The target was the excreted virulence factor EspC (type VII ESX, diderm) from Actinomycetes.

Target sequence: MSADLVITEDMLAHMAGTFDDLGESAEEVAPQLPISVDGGIATDIITDLMGTLDYAGSTFAANCHGCADNLRTLVANHQENEATVMEYLHGLKEQMS

Starting binder sequence: SEDLADIVTEQYAVVDDNLDTILDILDEIEEAVDALIASSDDEETIADLKDIRRDNSLAYRIVEDMREFLEADYEPVIEAIER

This is the structural model for those sequences.
């Protein structure tokens, strides 16, 4: 990791939050449609499409949360390097004071 | 920075493709619902189908908004990495 990652750290953290918000929104927006609609064969077609939508929505939410976790891991690894440097600098400041 | 841009682009592309899939399914649901409304004589069935159509249209708009939010974060991040 380099100075470029430090510059974009806040942007990556924000994007991770956006991924989580999208995943949560997908989990909350899942349509609550009546399963039983009077109409026979027509009901089966709509029910199949709703099931496909539910699967696609769940996959989207899982991928969003996975992306958020990946971005947070990148930021955390960079922060651990910075924390080591900050601990060293804090030690120097205590000796100087 | 080249590897970081690839990672961010790949993650964006996966989620954006998922949104495309969802929008396609919502289009298929709208088409099926409209066909059923056109072929039904039962007033209660038509009312239920119209409720499904309204919910489907709202979901479509929400998914479009999700894409816009994601794109708004993605473009500045890539520009910052690639500079």
């Amino acid at each position: 990791m380099s100075a470029d990652l430090v510059i974009t750290e806040d942007m990556l953290a924000h994007m991770a939050g956006t991924f989580d918000d999208l995943g949560e929104s997908a989990e909350e927006v899942a349509p609550q449609l009546p399963i039983s609609v009077d109409g026979g064969i027509a009901t089966d077609i709509i029910t199949d499409l709703m099931g496909t939508l539910d699967y696609a929505g769940s996959t989207f939410a899982a991928n969003c949360h996975g992306c958020a976790d990946n971005l947070r891991t990148l930021v955390a690894n960079h922060q651990e390097n910075e924390a080591t440097v900050m601990e060293y600098l804090h030690g120097l400041k205590e000796q100087m004071s | 920075s080249e590897d970081l841009a690839d990672i961010v682009t790949e993650q964006y592309a996966v989620v954006d493709d998922n949104l495309d899939t969802i929008l396609d399914i919502l289009d298929e649901i709208e088409e099926a619902v409209d066909a059923l409304i056109a072929s039904s004589d039962d007033e209660e069935t038509i009312a239920d189908l119209k409720d499904i159509r309204r919910d489907n249209s709202l979901a479509y708009r929400i998914v479009e908004d999700m894409r816009e939010f994601l794109e708004a974060d993605y473009e500045p991040v890539i520009e910052a990495i690639e500079r």

All structures, and every verdict on whether an edit strengthened, weakened or preserved binding, were computed rather than measured.

## Step 1: A80G

A80G, in the binder's second helix, was predicted to weaken binding. Alanine had rested against target M11, whereas glycine kept no steady contact. Losing the methyl group, along with glycine's low helix propensity, probably outweighed new contacts between binder I52 and target P34 and V37. The starting design remained the incumbent.

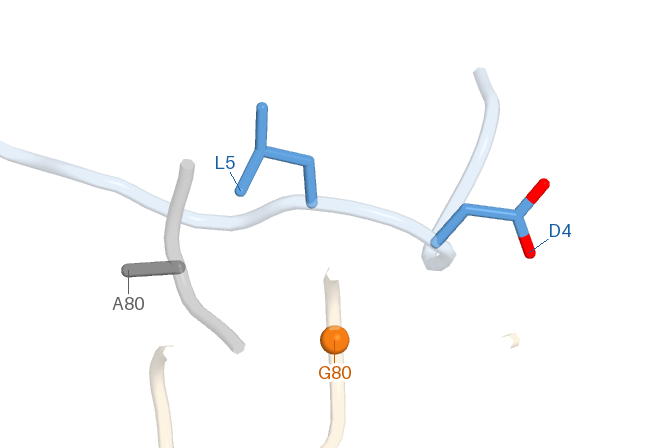
A80G near target D4 and L5, with the old binder laid onto the new pose, the old side chain gray, the new orange and target residues blue. The close-ups each come from a single predicted structure, whose polar contacts are dashed; the text goes by what most predictions agree on, which may be fewer bonds.

## Step 2: L19I and E44I

With L19I in the first helix and E44I in the second, computed binding went down, and both were dropped. Isoleucine at binder position 19 met target F60 just as leucine had, and position 44 held no steady contact before or after. The contacts did not explain the decline.

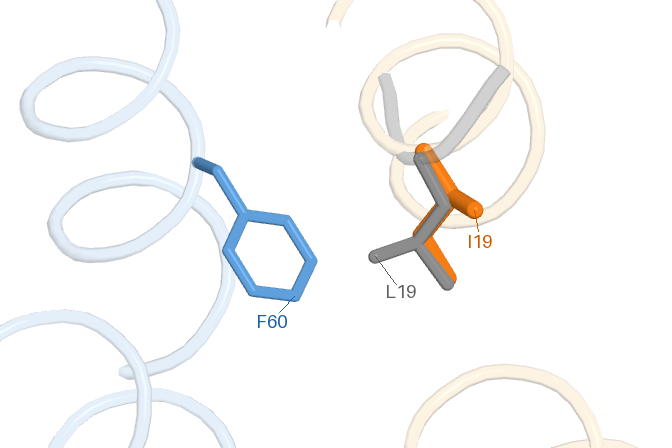
L19I beside target F60.

## Step 3: E28Y and D73N

Combining E28Y in the first helix with D73N in the second was expected to reduce affinity sharply. Binder E28 had only grazed target L49, while binder D73 had hydrogen-bonded to target H14 and T18. Neutralizing the aspartate may have disturbed those bonds, but the variant could not be placed reliably, and tyrosine may have contributed. Neither edit was kept.

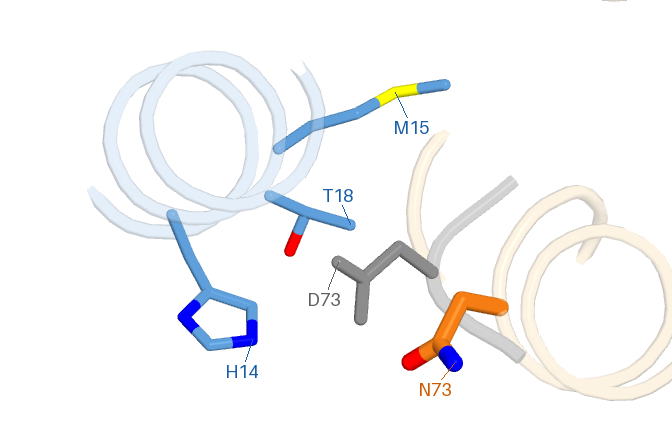
D73N with target H14, M15 and T18, the variant laid onto the earlier design's pose.

## Step 4: E44D

E44D, in the second helix, probably lowered computed binding and was not adopted. Neither acid touched the target consistently. New contacts appeared elsewhere, including a salt bridge from binder D6 to target K93, but offered no reason for a loss.

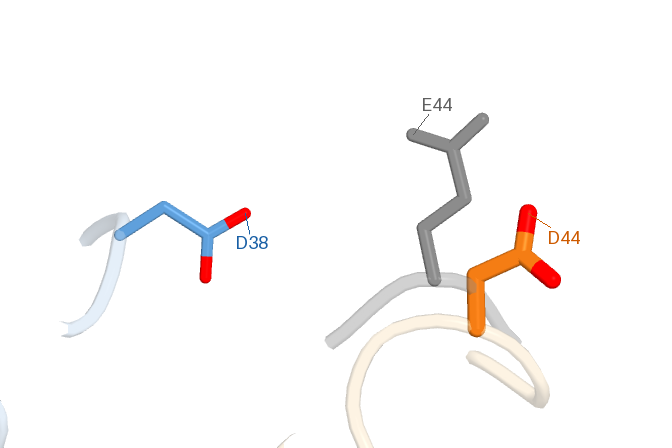
E44D with target D38.

## Step 5: V77W

The V77W variant was predicted to bind far more weakly and was discarded. Valine, late in the second helix, had lain against target M11; with tryptophan, no dependable binding arrangement emerged. The bulky indole may not have fitted against the target helix.

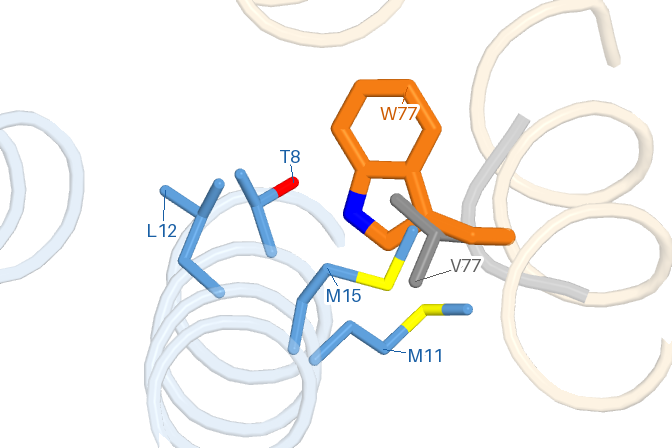
V77W among target T8, M11, L12 and M15.

## Step 6: V14L

V14L, in the first helix, was predicted to strengthen binding, and this variant became the incumbent. Both side chains contacted target N63, so no new partner explained the gain. Leucine reaches farther and favors helices more than valine does, and either property could have helped.

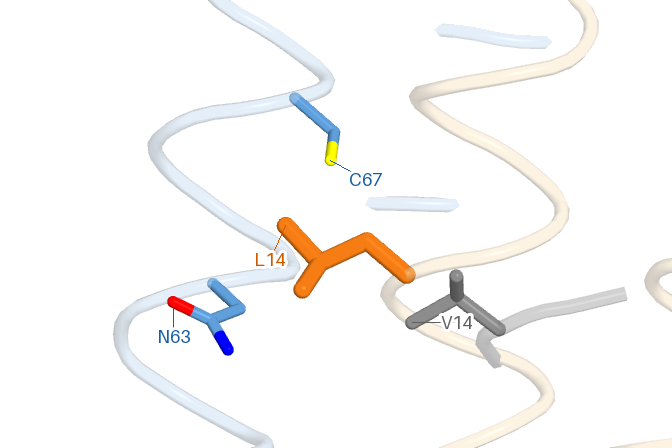
V14L near target N63 and C67.

## Step 7: D6F and E28K

Two first-helix edits, D6F and E28K, together lowered computed binding and were set aside. Phenylalanine reached target K93 from a previously unengaged position, and lysine retained glutamate's contact with target L49. However, binder V15 lost target N63, and binder D73 lost target M15. Those losses or the removal of negative charge might have been responsible.

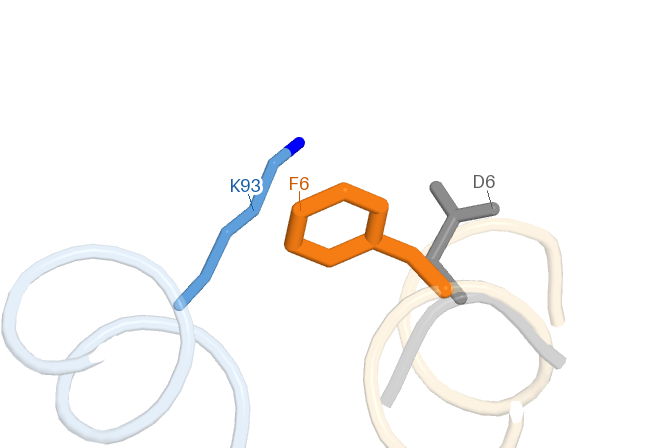
D6F beside target K93.

## Step 8: D48E

Predicted binding was essentially unchanged by D48E in the second helix, so the incumbent stood. Aspartate had leaned on target I41, while the longer glutamate hydrogen-bonded to target S36 instead. The charge was preserved, and the exchange appeared roughly even.

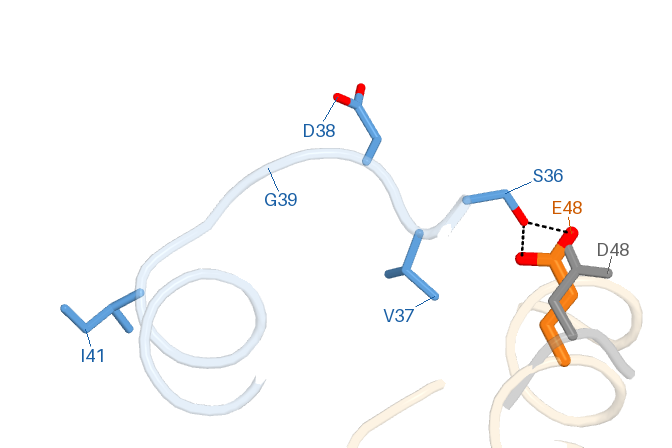
D48E with target S36, V37, D38, G39 and I41.

## Step 9: Q11A and D48V

Q11A in the first helix and D48V in the second were jointly expected to reduce affinity, and neither was retained. Alanine still touched target F19 and C67 but could not make glutamine's hydrogen bond to target N70. Valine gave up the contact with target I41. The missing hydrogen bond was a plausible cause, though it was not isolated.

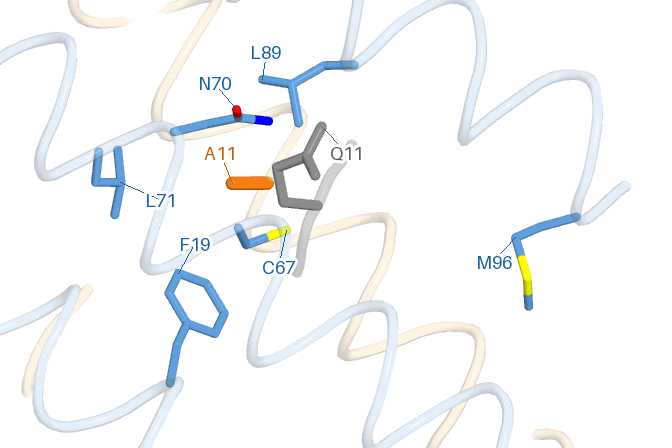
Q11A with target residues including F19, C67, N70 and L71.

## Step 10: D73V

Computed binding went down with D73V, leaving the incumbent in place. Valine lay against target H14, M15 and T18, but the aspartate's hydrogen bonds to H14 and T18 were gone, as was the bond from binder N18 to target N63. This single edit suggested that nonpolar contact could not replace polar pairing on this part of the second helix.

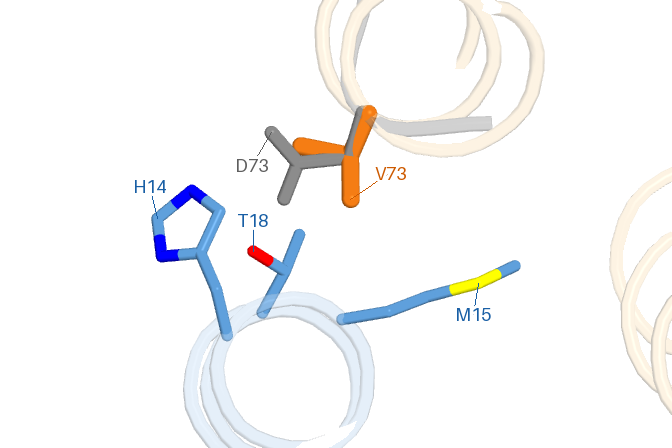
D73V facing target H14, M15 and T18.

## Step 11: F69K and V77L

With F69K and V77L in its second helix, the binder was predicted to bind more tightly, and both edits entered the incumbent. Binder position 69 only brushed target T18 before and after. Leucine kept valine's contacts with target M11 and L12 but not M15, which also lost binder V8 and gained binder Y12. Leucine may have suited this hydrophobic patch where tryptophan seemed too large, although replacing a little-used phenylalanine with lysine could also have helped.

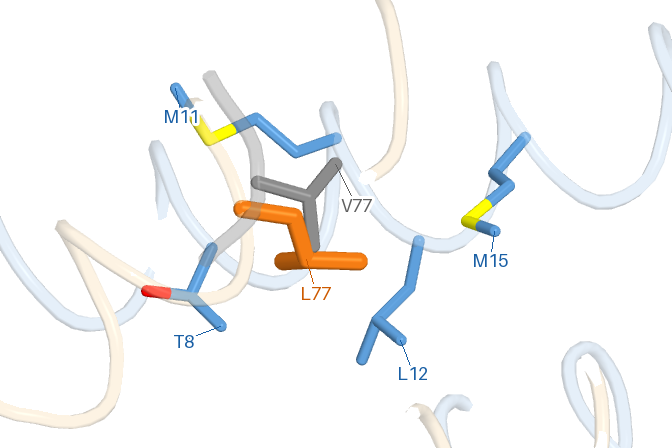
V77L among target T8, M11, L12 and M15.

## Step 12: M66V and P76I

The second-helix pair M66V and P76I was predicted to weaken binding greatly and was rejected. Binder M66 had spanned target L22, S25 and F60, whereas binder P76 had scarcely reached target M11. The new complex was too uncertain to interpret. Short, branched valine perhaps could not cover methionine's span, though replacing proline might also have reshaped the helix.

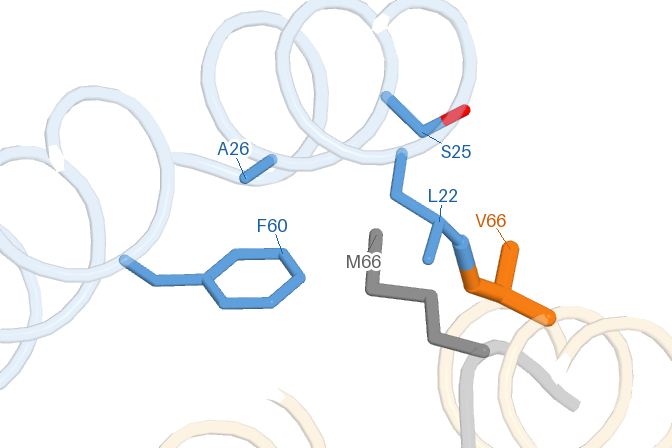
M66V with target L22, S25, A26 and F60.

## Step 13: Q11T and I25L

Computed binding fell steeply with Q11T and I25L, both in the first helix, and the incumbent stayed. Leucine preserved the contacts with target T52 and L53. Threonine, like alanine earlier, kept target F19 and C67 but lacked the hydrogen bond to target N70, presumably being too short. Binder Y12 also lost target M15, and binder V15 lost target N63. Glutamine's reach again seemed important, but a cost from I25L could not be excluded.

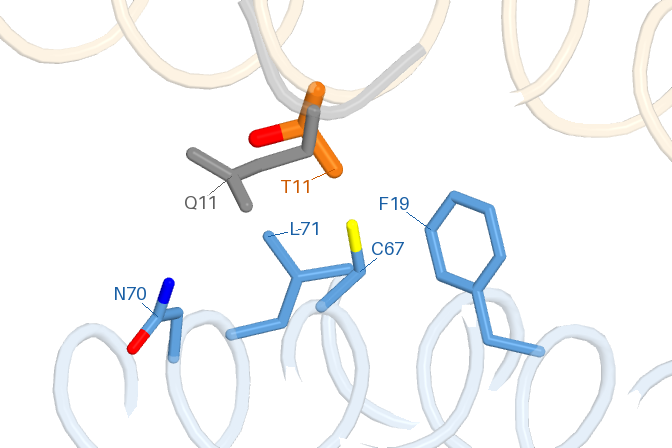
Q11T near target F19, C67, N70 and L71.

## Step 14: V15T and E28R

The first-helix edits V15T and E28R were expected to reduce affinity and were not carried forward. Valine had nestled among target F19, F60, N63 and C64; threonine kept only the phenylalanines, and binder Q11 and Y12 lost contacts too. Arginine still met target L49. A hydroxyl in a largely nonpolar site was a likely cost, although both variants with a positive charge at binder position 28 had lost ground.

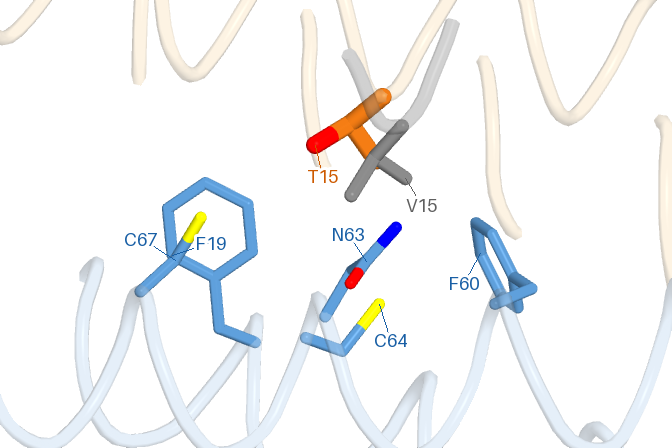
V15T among target F19, F60, N63, C64 and C67.

## Step 15: A59I and A80R

A59I and A80R, in the second helix, were together expected to enhance affinity, and both joined the incumbent. Isoleucine reached V29 of the target, where alanine had made no steady contact. At binder position 80, alanine had only skimmed target T8 and M11, whereas arginine formed a salt bridge with target D4 and lay against target I7. Binder I29 also picked up target L53. Added hydrophobic contact and charge pairing could each have contributed.

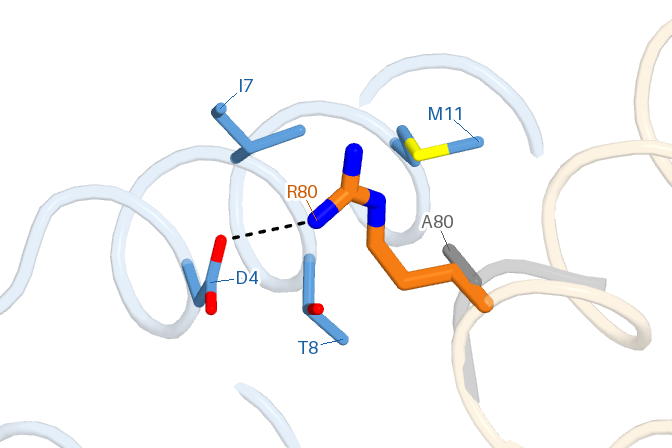
A80R with target D4, I7, T8 and M11.

## Step 16: I29V and K69V

A variant carrying I29V in the first helix and K69V in the second was predicted to bind much more weakly and was dropped. Binder I29 had sat against target L49, M50 and L53, while binder K69 had hardly met target T18. Trimming isoleucine may have loosened that hydrophobic cluster, but without a trustworthy model of the complex, the cause stayed uncertain.

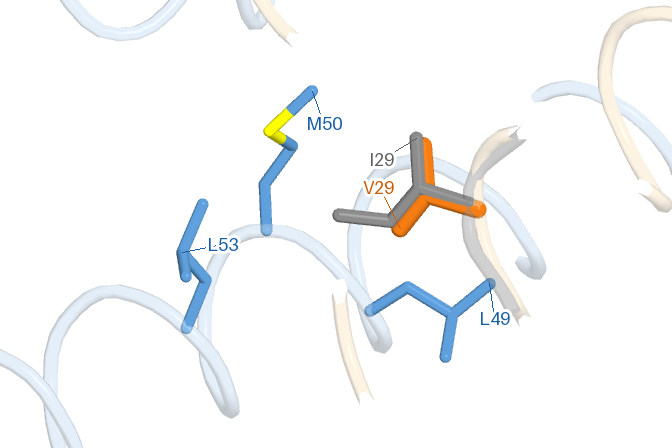
I29V with target L49, M50 and L53, the variant laid onto the earlier design's pose.

## Step 17: R80K

R80K left computed binding about the same, so the incumbent kept arginine. Lysine preserved the salt bridge to target D4 while touching target M11 in place of I7. Either long, positive side chain appeared to serve at this end of the second helix.

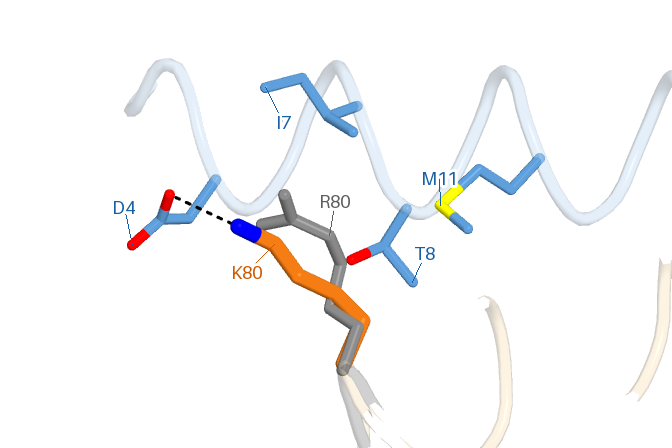
R80K with target D4, I7, T8 and M11.

## The overall best design

The best design came from step 15 and carried V14L, A59I, F69K, V77L and A80R. It was predicted to bind far more tightly than the start, with a confidently modelled interface.

Final binder sequence: SEDLADIVTEQYALVDDNLDTILDILDEIEEAVDALIASSDDEETIADLKDIRRDNSLIYRIVEDMREKLEADYEPLIERIER

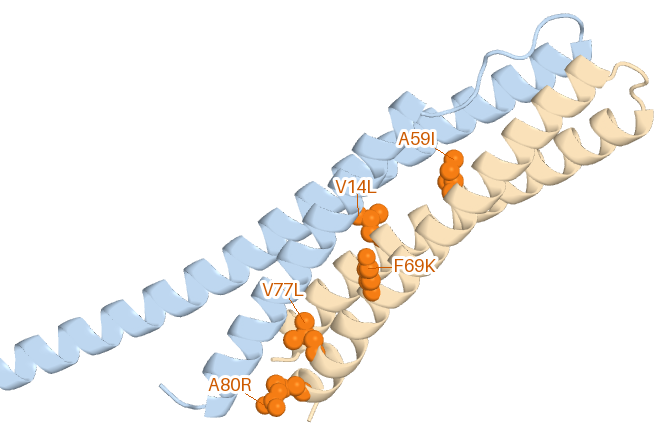
The final complex, with the target pale blue, the binder pale orange and side chains that differ from the start as orange spheres.

## What the target wanted from a binder

The predictions favored a long hydrophobic face built from both binder helices. On the first, V15, L19 and I22 gathered around target F60, while I25, L26 and I29 covered the region of target L53, and L36 met target A42 and I46. On the second, M66 bridged target L22 and F60, I59 reached target V29, and L77 lay against target M11 and L12. Medium-sized nonpolar side chains appeared to suit these sites. Leucine at binder position 14 was the only predicted gain traced to a single edit.

The favored polar residues had specific partners: binder Q11 hydrogen-bonded to target N70, binder N18 to target N63, and binder D73 to target H14 and T18. Arginine or lysine at binder position 80 paired with target D4.

Single edits argued against glycine at binder position 80, valine at 73 and especially tryptophan at 77. With less certainty, because the edits came in pairs, the predictions also disfavored shortening binder Q11, I29 or M66, making V15 polar, or reversing the charge of E28.